# Mutating a nanobody against a Lactococcus bacteriocin immunity protein

The surface this nanobody covers on its target, a bacteriocin immunity protein from Lactococcus, is part helix and part loop. The loop lies near the target's N-terminus, and the adjoining helices carry a mix of charged and hydrophobic side chains. All structures and binding effects here are predictions, not measurements.

Target sequence: MSQKKVKFTKVEREFLDELCYLLDSADVYPEEKKKLIIAKELFEKGEYFPNVVRRIEFTFREQALRGGLSPEFNSVYTKIPVILRKTVPLGSNPGIMQVMPL

Starting nanobody: QVQLVESGGGLVQAGGSLRLSCAASGRISSHYGLGWFRQAQGKEREFVATIRVSDGSTYYTNSVKGRFTISRDDATNTVYLQMNSLKPEDTAIYYCAAGLASLRFQGNSDEDNYYWGQGTQVTVSS

Residues are numbered sequentially along each chain, not by an antibody scheme. The nanobody's CDR1 sits over the target's Cys20, Tyr21 and Asp24, while CDR3 runs from the loop around Phe8 to helical residues such as Arg13 and Glu44. Each trial mutates the nanobody and is compared with the working design, the best one so far.

1. Is the target predicted to be bound less tightly after S29D+L103S? In CDR1, Ser29 rests on the target's Tyr21 and hydrogen-bonds to Asp24, and in CDR3, Leu103 lies against its Val6 and Phe8. Yes, much less tightly, with no reliable pose. Aspartate may repel Asp24, and serine gives up hydrophobic surface, but the two effects cannot be separated here.

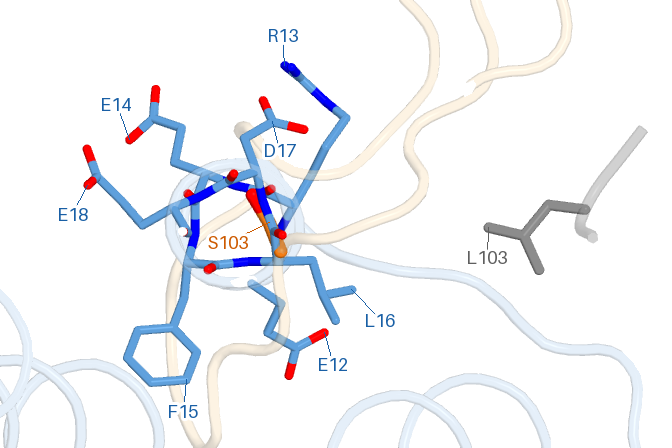
L103S laid onto the earlier design's pose near the target's Glu14, Phe15 and Leu16, with the old side chain gray, the new one orange and target residues blue. Dashes in these pictures mark polar contacts in a single prediction; only those that persist from model to model count as bonds in the text.

2. Would you expect S29R to enhance affinity, reduce it or be neutral? It replaces the serine touching the target's Tyr21 and Asp24 with a long, positive side chain. The prediction is a large reduction, and the binder's placement becomes uncertain. Arginine could in principle pair with Asp24, but it may not fit where serine does.

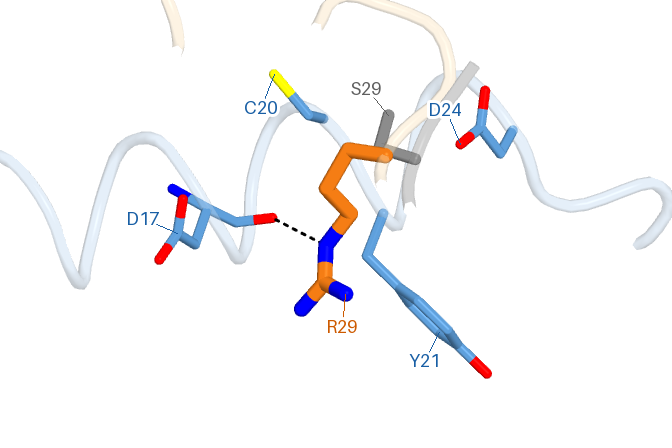
S29R beside the target's Cys20, Tyr21 and Asp24.

3. Does S102Y+L103F bind less well than the working design in the model? In CDR3, Ser102 hydrogen-bonds to the target's Glu44, and Leu103 covers its Val6 and Phe8. Yes, far less well, and no convincing complex forms. Adjacent aromatic rings may crowd this stretch, though either mutation could be responsible.

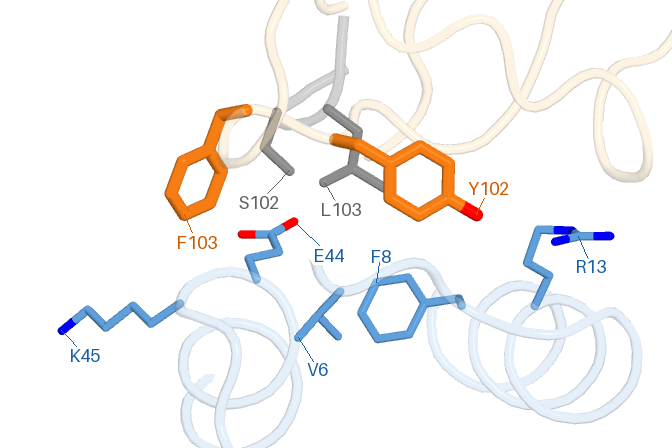
S102Y+L103F with the target's Val6, Phe8 and Glu44.

4. Would S29K be expected to raise or lower binding? Lysine takes over from the serine that meets the target's Tyr21 and Asp24. Lower it sharply, most likely, with no dependable pose. Lysine is slimmer at the tip than arginine yet also fails, suggesting that positive charge cannot replace a short, well-placed hydroxyl.

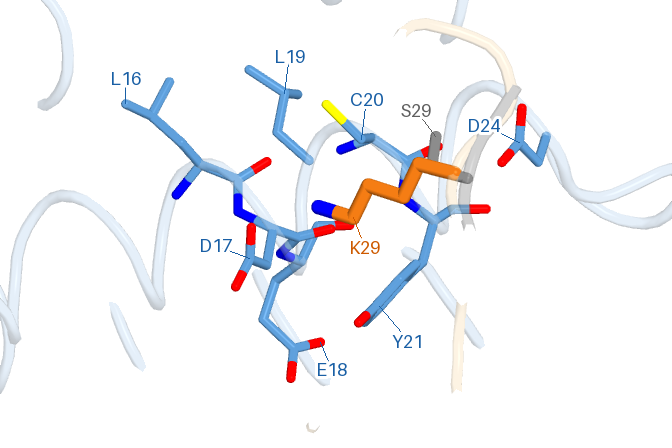
S29K laid onto the earlier design's pose, near the target's Tyr21 and Asp24.

5. Will predicted binding be weaker after R27P? Arg27, in CDR1, leans on the ring of the target's Tyr21. Yes, much weaker, and the model cannot settle on a pose. Proline removes the long side chain and restricts the backbone, either of which could unsettle CDR1.

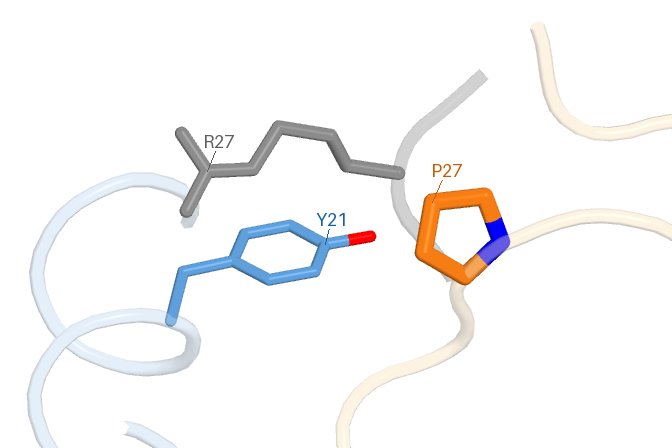
R27P next to the target's Tyr21.

6. Is S30R+A101V predicted to be affinity-enhancing, affinity-reducing or neutral? Ser30 in CDR1 holds the target's Asp24 through both backbone and hydroxyl, while Ala101 in CDR3 has no lasting contact. Strongly affinity-reducing, with no trustworthy pose. Losing the hydroxyl is a plausible cause, but valine could also disturb CDR3.

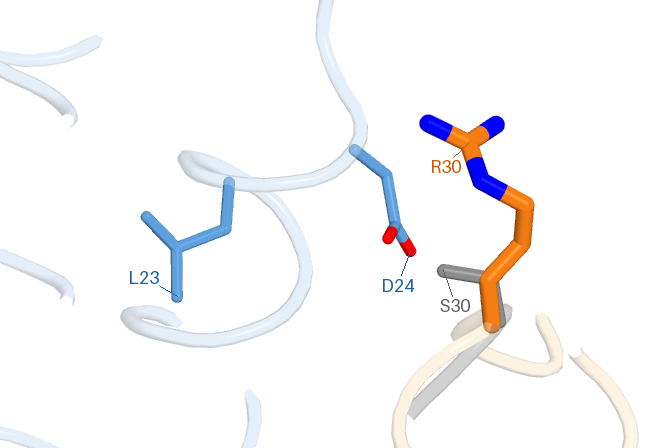
S30R near the target's Leu23 and Asp24.

7. Is R27L+S102Y modelled to bind less well than the working design? Arg27 contacts the target's Tyr21, and Ser102 bonds to its Glu44. Yes, far less well, again without a clear pose. Both variants containing S102Y fare badly, which casts suspicion on tyrosine, but neither tests it alone.

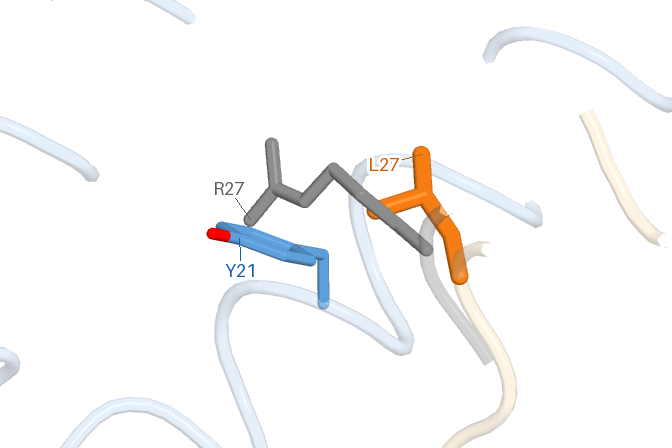
R27L beside the target's Tyr21.

8. Should H31M raise or lower predicted binding? His31, in CDR1, nestles among the target's Cys20, Leu23 and Lys40. It lowers it greatly, leaving the placement unresolved. Flexible methionine may be a poor substitute for a flat, polar ring in this partly hydrophobic, partly charged spot.

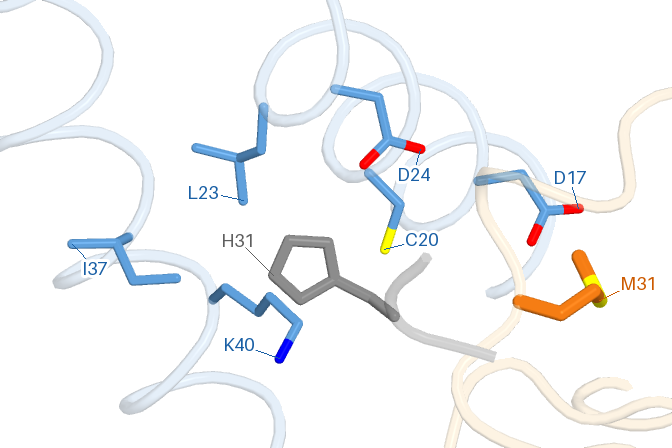
H31M laid onto the earlier design's pose, with the target's Cys20, Leu23 and Lys40.

9. Is the target expected to be held less tightly after N113S? Asn113, in CDR3, hydrogen-bonds to the backbone of the target's Val6 and Phe8. No, more tightly, and N113S joins the working design. Serine keeps the bond to Phe8 and drops the one to Val6, while the binder's Arg27 gains a backbone hydrogen bond to the target's Tyr21. A shorter side chain may let the nanobody seat more comfortably.

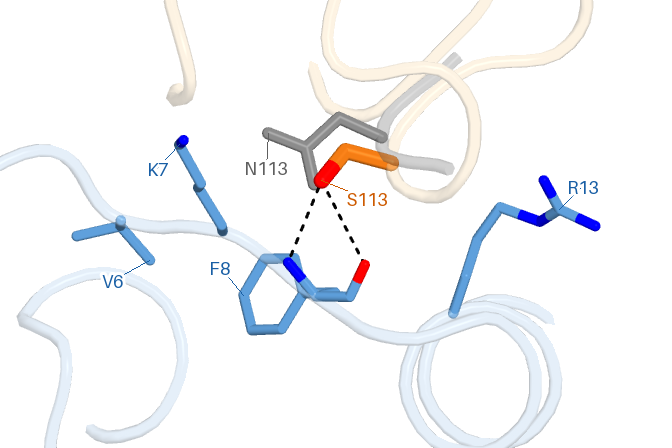
N113S alongside the target's Val6, Lys7 and Phe8.

10. Does S113V come out as enhancing, reducing or neutral for predicted affinity? The newly installed Ser113 bonds to the backbone of the target's Phe8. Heavily reducing, and no reliable complex emerges. Valine is branched and cannot make a side-chain hydrogen bond, as asparagine and serine both do here, which probably explains the loss.

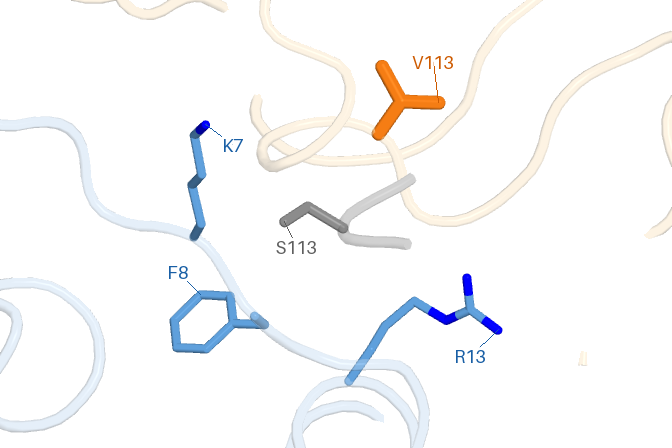
S113V laid onto the earlier design's pose, near the target's Lys7, Phe8 and Arg13.

11. Does L100W bind less well than the working design, by prediction? Leu100, in CDR3, only brushes the target's Phe8, Leu16, Cys20, Lys40 and Glu44. Yes, much less well, with no settled pose. Light contacts can look like room to fill, but tryptophan probably needs more space than there is.

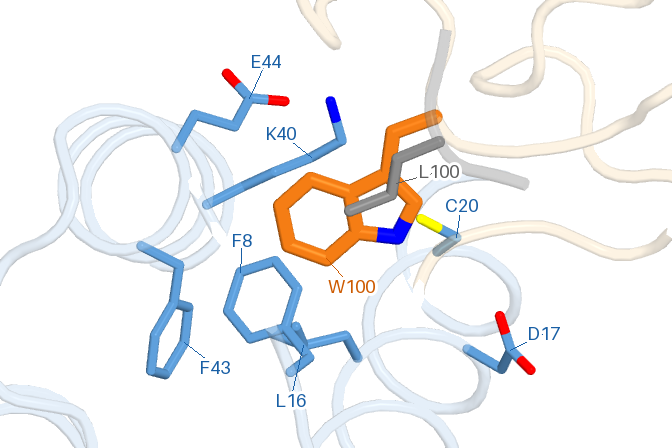
L100W among the target's Phe8, Leu16, Cys20, Lys40 and Glu44.

12. Would G107R+Y114H be expected to raise or lower binding? In CDR3, Gly107 makes no sustained contact, and the backbone of Tyr114 hydrogen-bonds to the target's Arg13. Lower it considerably, most likely. Arg107 finds no steady partner and His114 only grazes Arg13. The binder's Leu103 also leaves the target's Val6 and Phe8, and its Asp112 leaves Thr9. Either mutation may have reshaped CDR3.

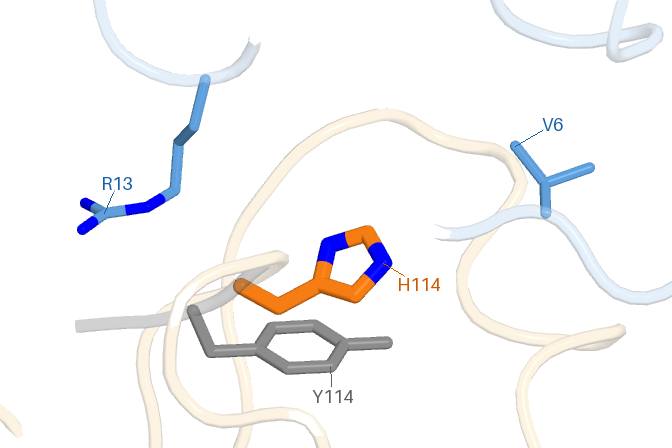
Y114H with the target's Val6 and Arg13.

13. Will S29F loosen the predicted hold on the target? Ser29 still sits against the target's Tyr21 and bonds to Asp24. Yes, greatly, and the pose is uncertain. Phenylalanine might have stacked on Tyr21, but every replacement tried here is larger than serine and lacks its hydroxyl, so size, hydrogen bonding or both seem to matter.

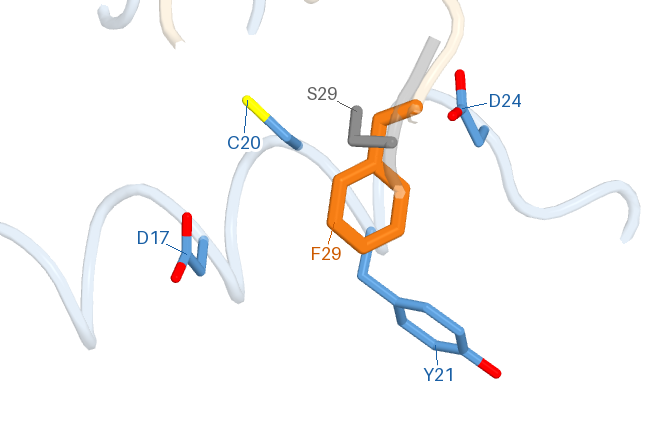
S29F near the target's Cys20, Tyr21 and Asp24.

14. Is Y114F expected to enhance affinity, reduce it or be neutral? It removes the hydroxyl from Tyr114, whose backbone bonds to the target's Arg13. The prediction is enhanced affinity, and Y114F is carried forward. Phe114 makes only light contact with Arg13, and the binder's Gln106 loses its hydrogen bond to the backbone of the target's Val6. These contacts do not explain the gain.

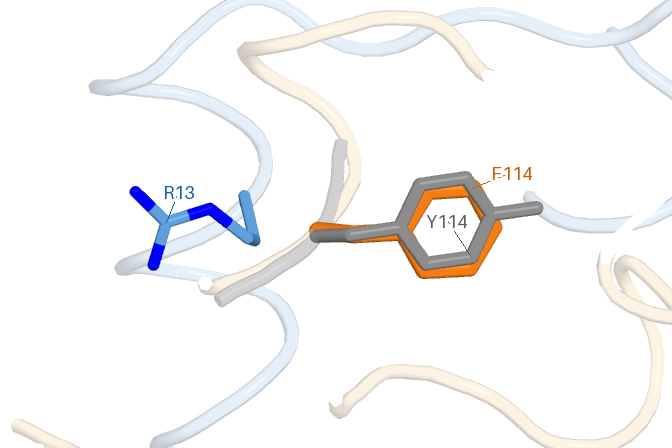
Y114F beside the target's Arg13.

15. Is L103H predicted to bind less well than the working design? Leu103 lies on the target's Val6 and Phe8. Yes, far less well. His103 has no stable contact, and the binder's Ser102 loses its bond to the target's Glu44. New packing elsewhere, on the target's Cys20 and Leu16, does not compensate. With serine and phenylalanine also appearing in poor variants, this patch seems to suit leucine's combination of shape and hydrophobicity.

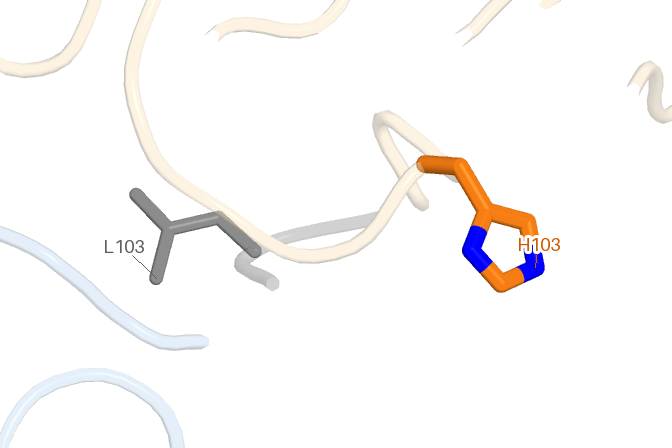
L103H, with the old binder laid onto the new pose and no target residue close enough to draw.

16. Would D112M raise or lower computed binding? Asp112, in CDR3, touches the target's Thr9 and bonds to Arg13 through its backbone. It lowers it markedly. Met112 settles against the target's Phe8 instead, and the pose shifts. CDR1 gains contacts with the target's Cys20, but the binder's Ser102 loses its bond to Glu44 and its Leu103 leaves Val6. The hydrophobic side chain may draw CDR3 out of position.

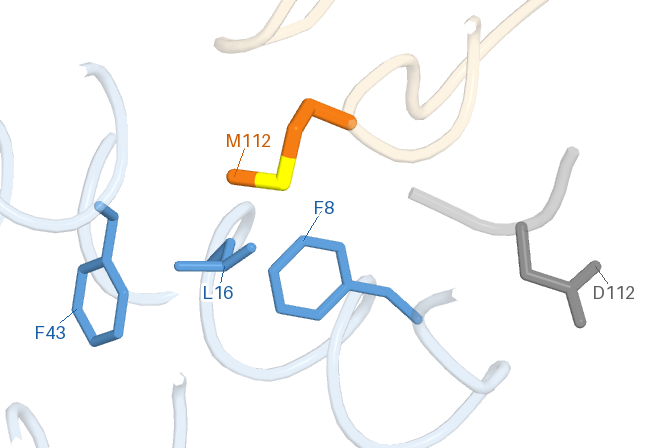
D112M, with the old binder laid onto the new pose, near the target's Phe8, Leu16 and Phe43.

17. Is the target modelled as less tightly bound after Y32F+E111D? Tyr32 in CDR1 hydrogen-bonds to the target's Asp17, while Glu111 in CDR3 has no regular partner. No, more tightly, and both mutations are kept. Phe32 rests on the target's Cys20, and Asp111 takes over from Asp110 in contacting its Lys7. The binder's Leu100 now packs against the target's Leu16, and its Ser113 adds a backbone-to-backbone bond with Phe8. A snugger fit seems likely, though neither mutation can take the credit alone.

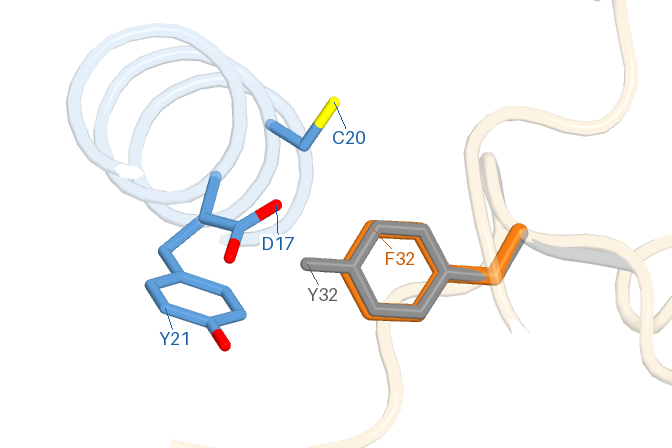
Y32F with the target's Asp17, Cys20 and Tyr21.

18. Is R27I+S113E predicted to enhance affinity, reduce it or be neutral? Arg27 packs and hydrogen-bonds with the target's Tyr21, and Ser113 is closely bonded to the backbone of its Phe8. It is predicted to reduce affinity severely. Ile27 preserves the Tyr21 contacts, but Glu113 abandons Phe8 for a salt bridge with the target's Lys5. The binder's Asp110 also pairs with the target's Lys7, while its Leu103 leaves Val6 and its Phe114 loses a bond to Arg13. The salt bridges seem a poor trade for backbone bonding, although R27I may contribute.

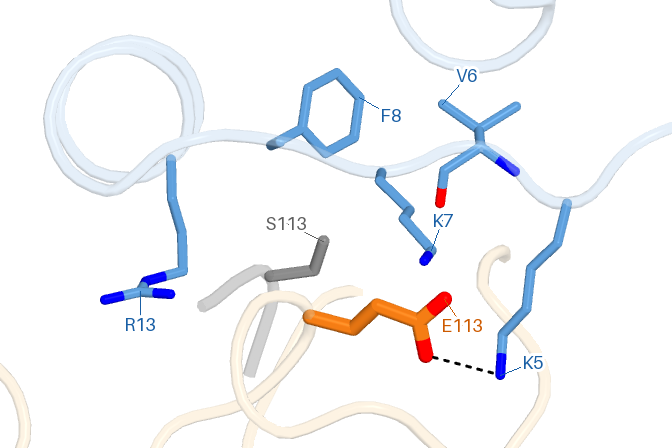
S113E near the target's Lys5, Lys7 and Phe8.

19. Does F32R bind less well than the working design in the model? Phe32 lies against the target's Cys20, near Asp17. Yes, much less well, with no credible pose. Tyrosine and phenylalanine both work here, suggesting that an aromatic ring matters more than a charge complementary to Asp17.

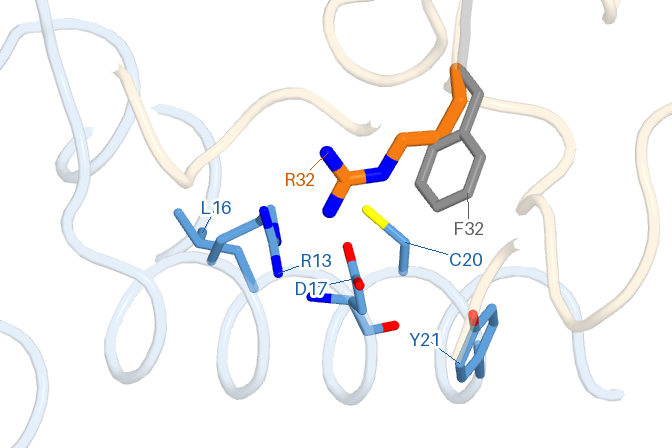
F32R laid onto the earlier design's pose, near the target's Asp17, Cys20 and Tyr21.

The best design overall carries Y32F+E111D+N113S+Y114F. It is predicted to bind far better than the starting nanobody, and its interface is modelled with confidence.

Final nanobody: QVQLVESGGGLVQAGGSLRLSCAASGRISSHFGLGWFRQAQGKEREFVATIRVSDGSTYYTNSVKGRFTISRDDATNTVYLQMNSLKPEDTAIYYCAAGLASLRFQGNSDDDSFYWGQGTQVTVSS

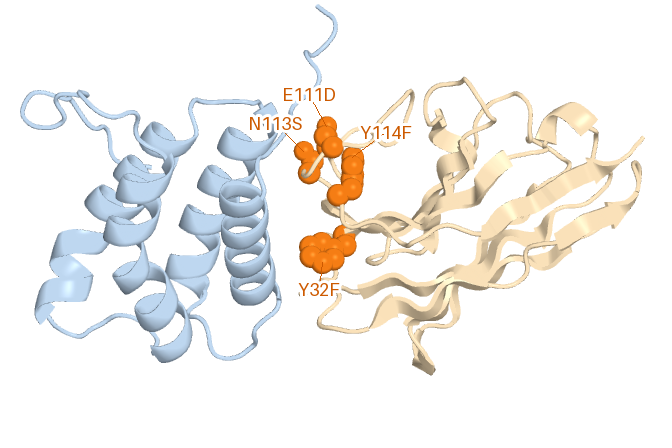
The final complex, with the target pale blue, the binder pale orange and side chains that differ from the start as orange spheres.

On the helical side of this target, the predictions favor small hydroxyl side chains at binder positions 29 and 30, facing Asp24, and rings at 31 and 32, over Cys20. The binder's Arg27 rests on the target's Tyr21, its Leu100 on Leu16, its Ser102 bonds to Glu44, and its Tyr115 meets Arg13 and Asp17.

Along the target's loop, they favor leucine at binder position 103 against Val6 and Phe8, and a small hydrogen-bonding residue at 113, ideally serine, for the Phe8 backbone. Aspartates at 111 and 112 sit by the target's Lys7, Thr9 and Lys10, and phenylalanine is preferred to tyrosine at 114.

The predictions argue against extra bulk at 29 or 100, proline at 27, methionine at 31 or 112, histidine at 103, valine at 113, and long positive side chains at 29 or 32, despite the acidic residues nearby. What they reward is modest trimming, since every retained mutation makes a side chain a little smaller.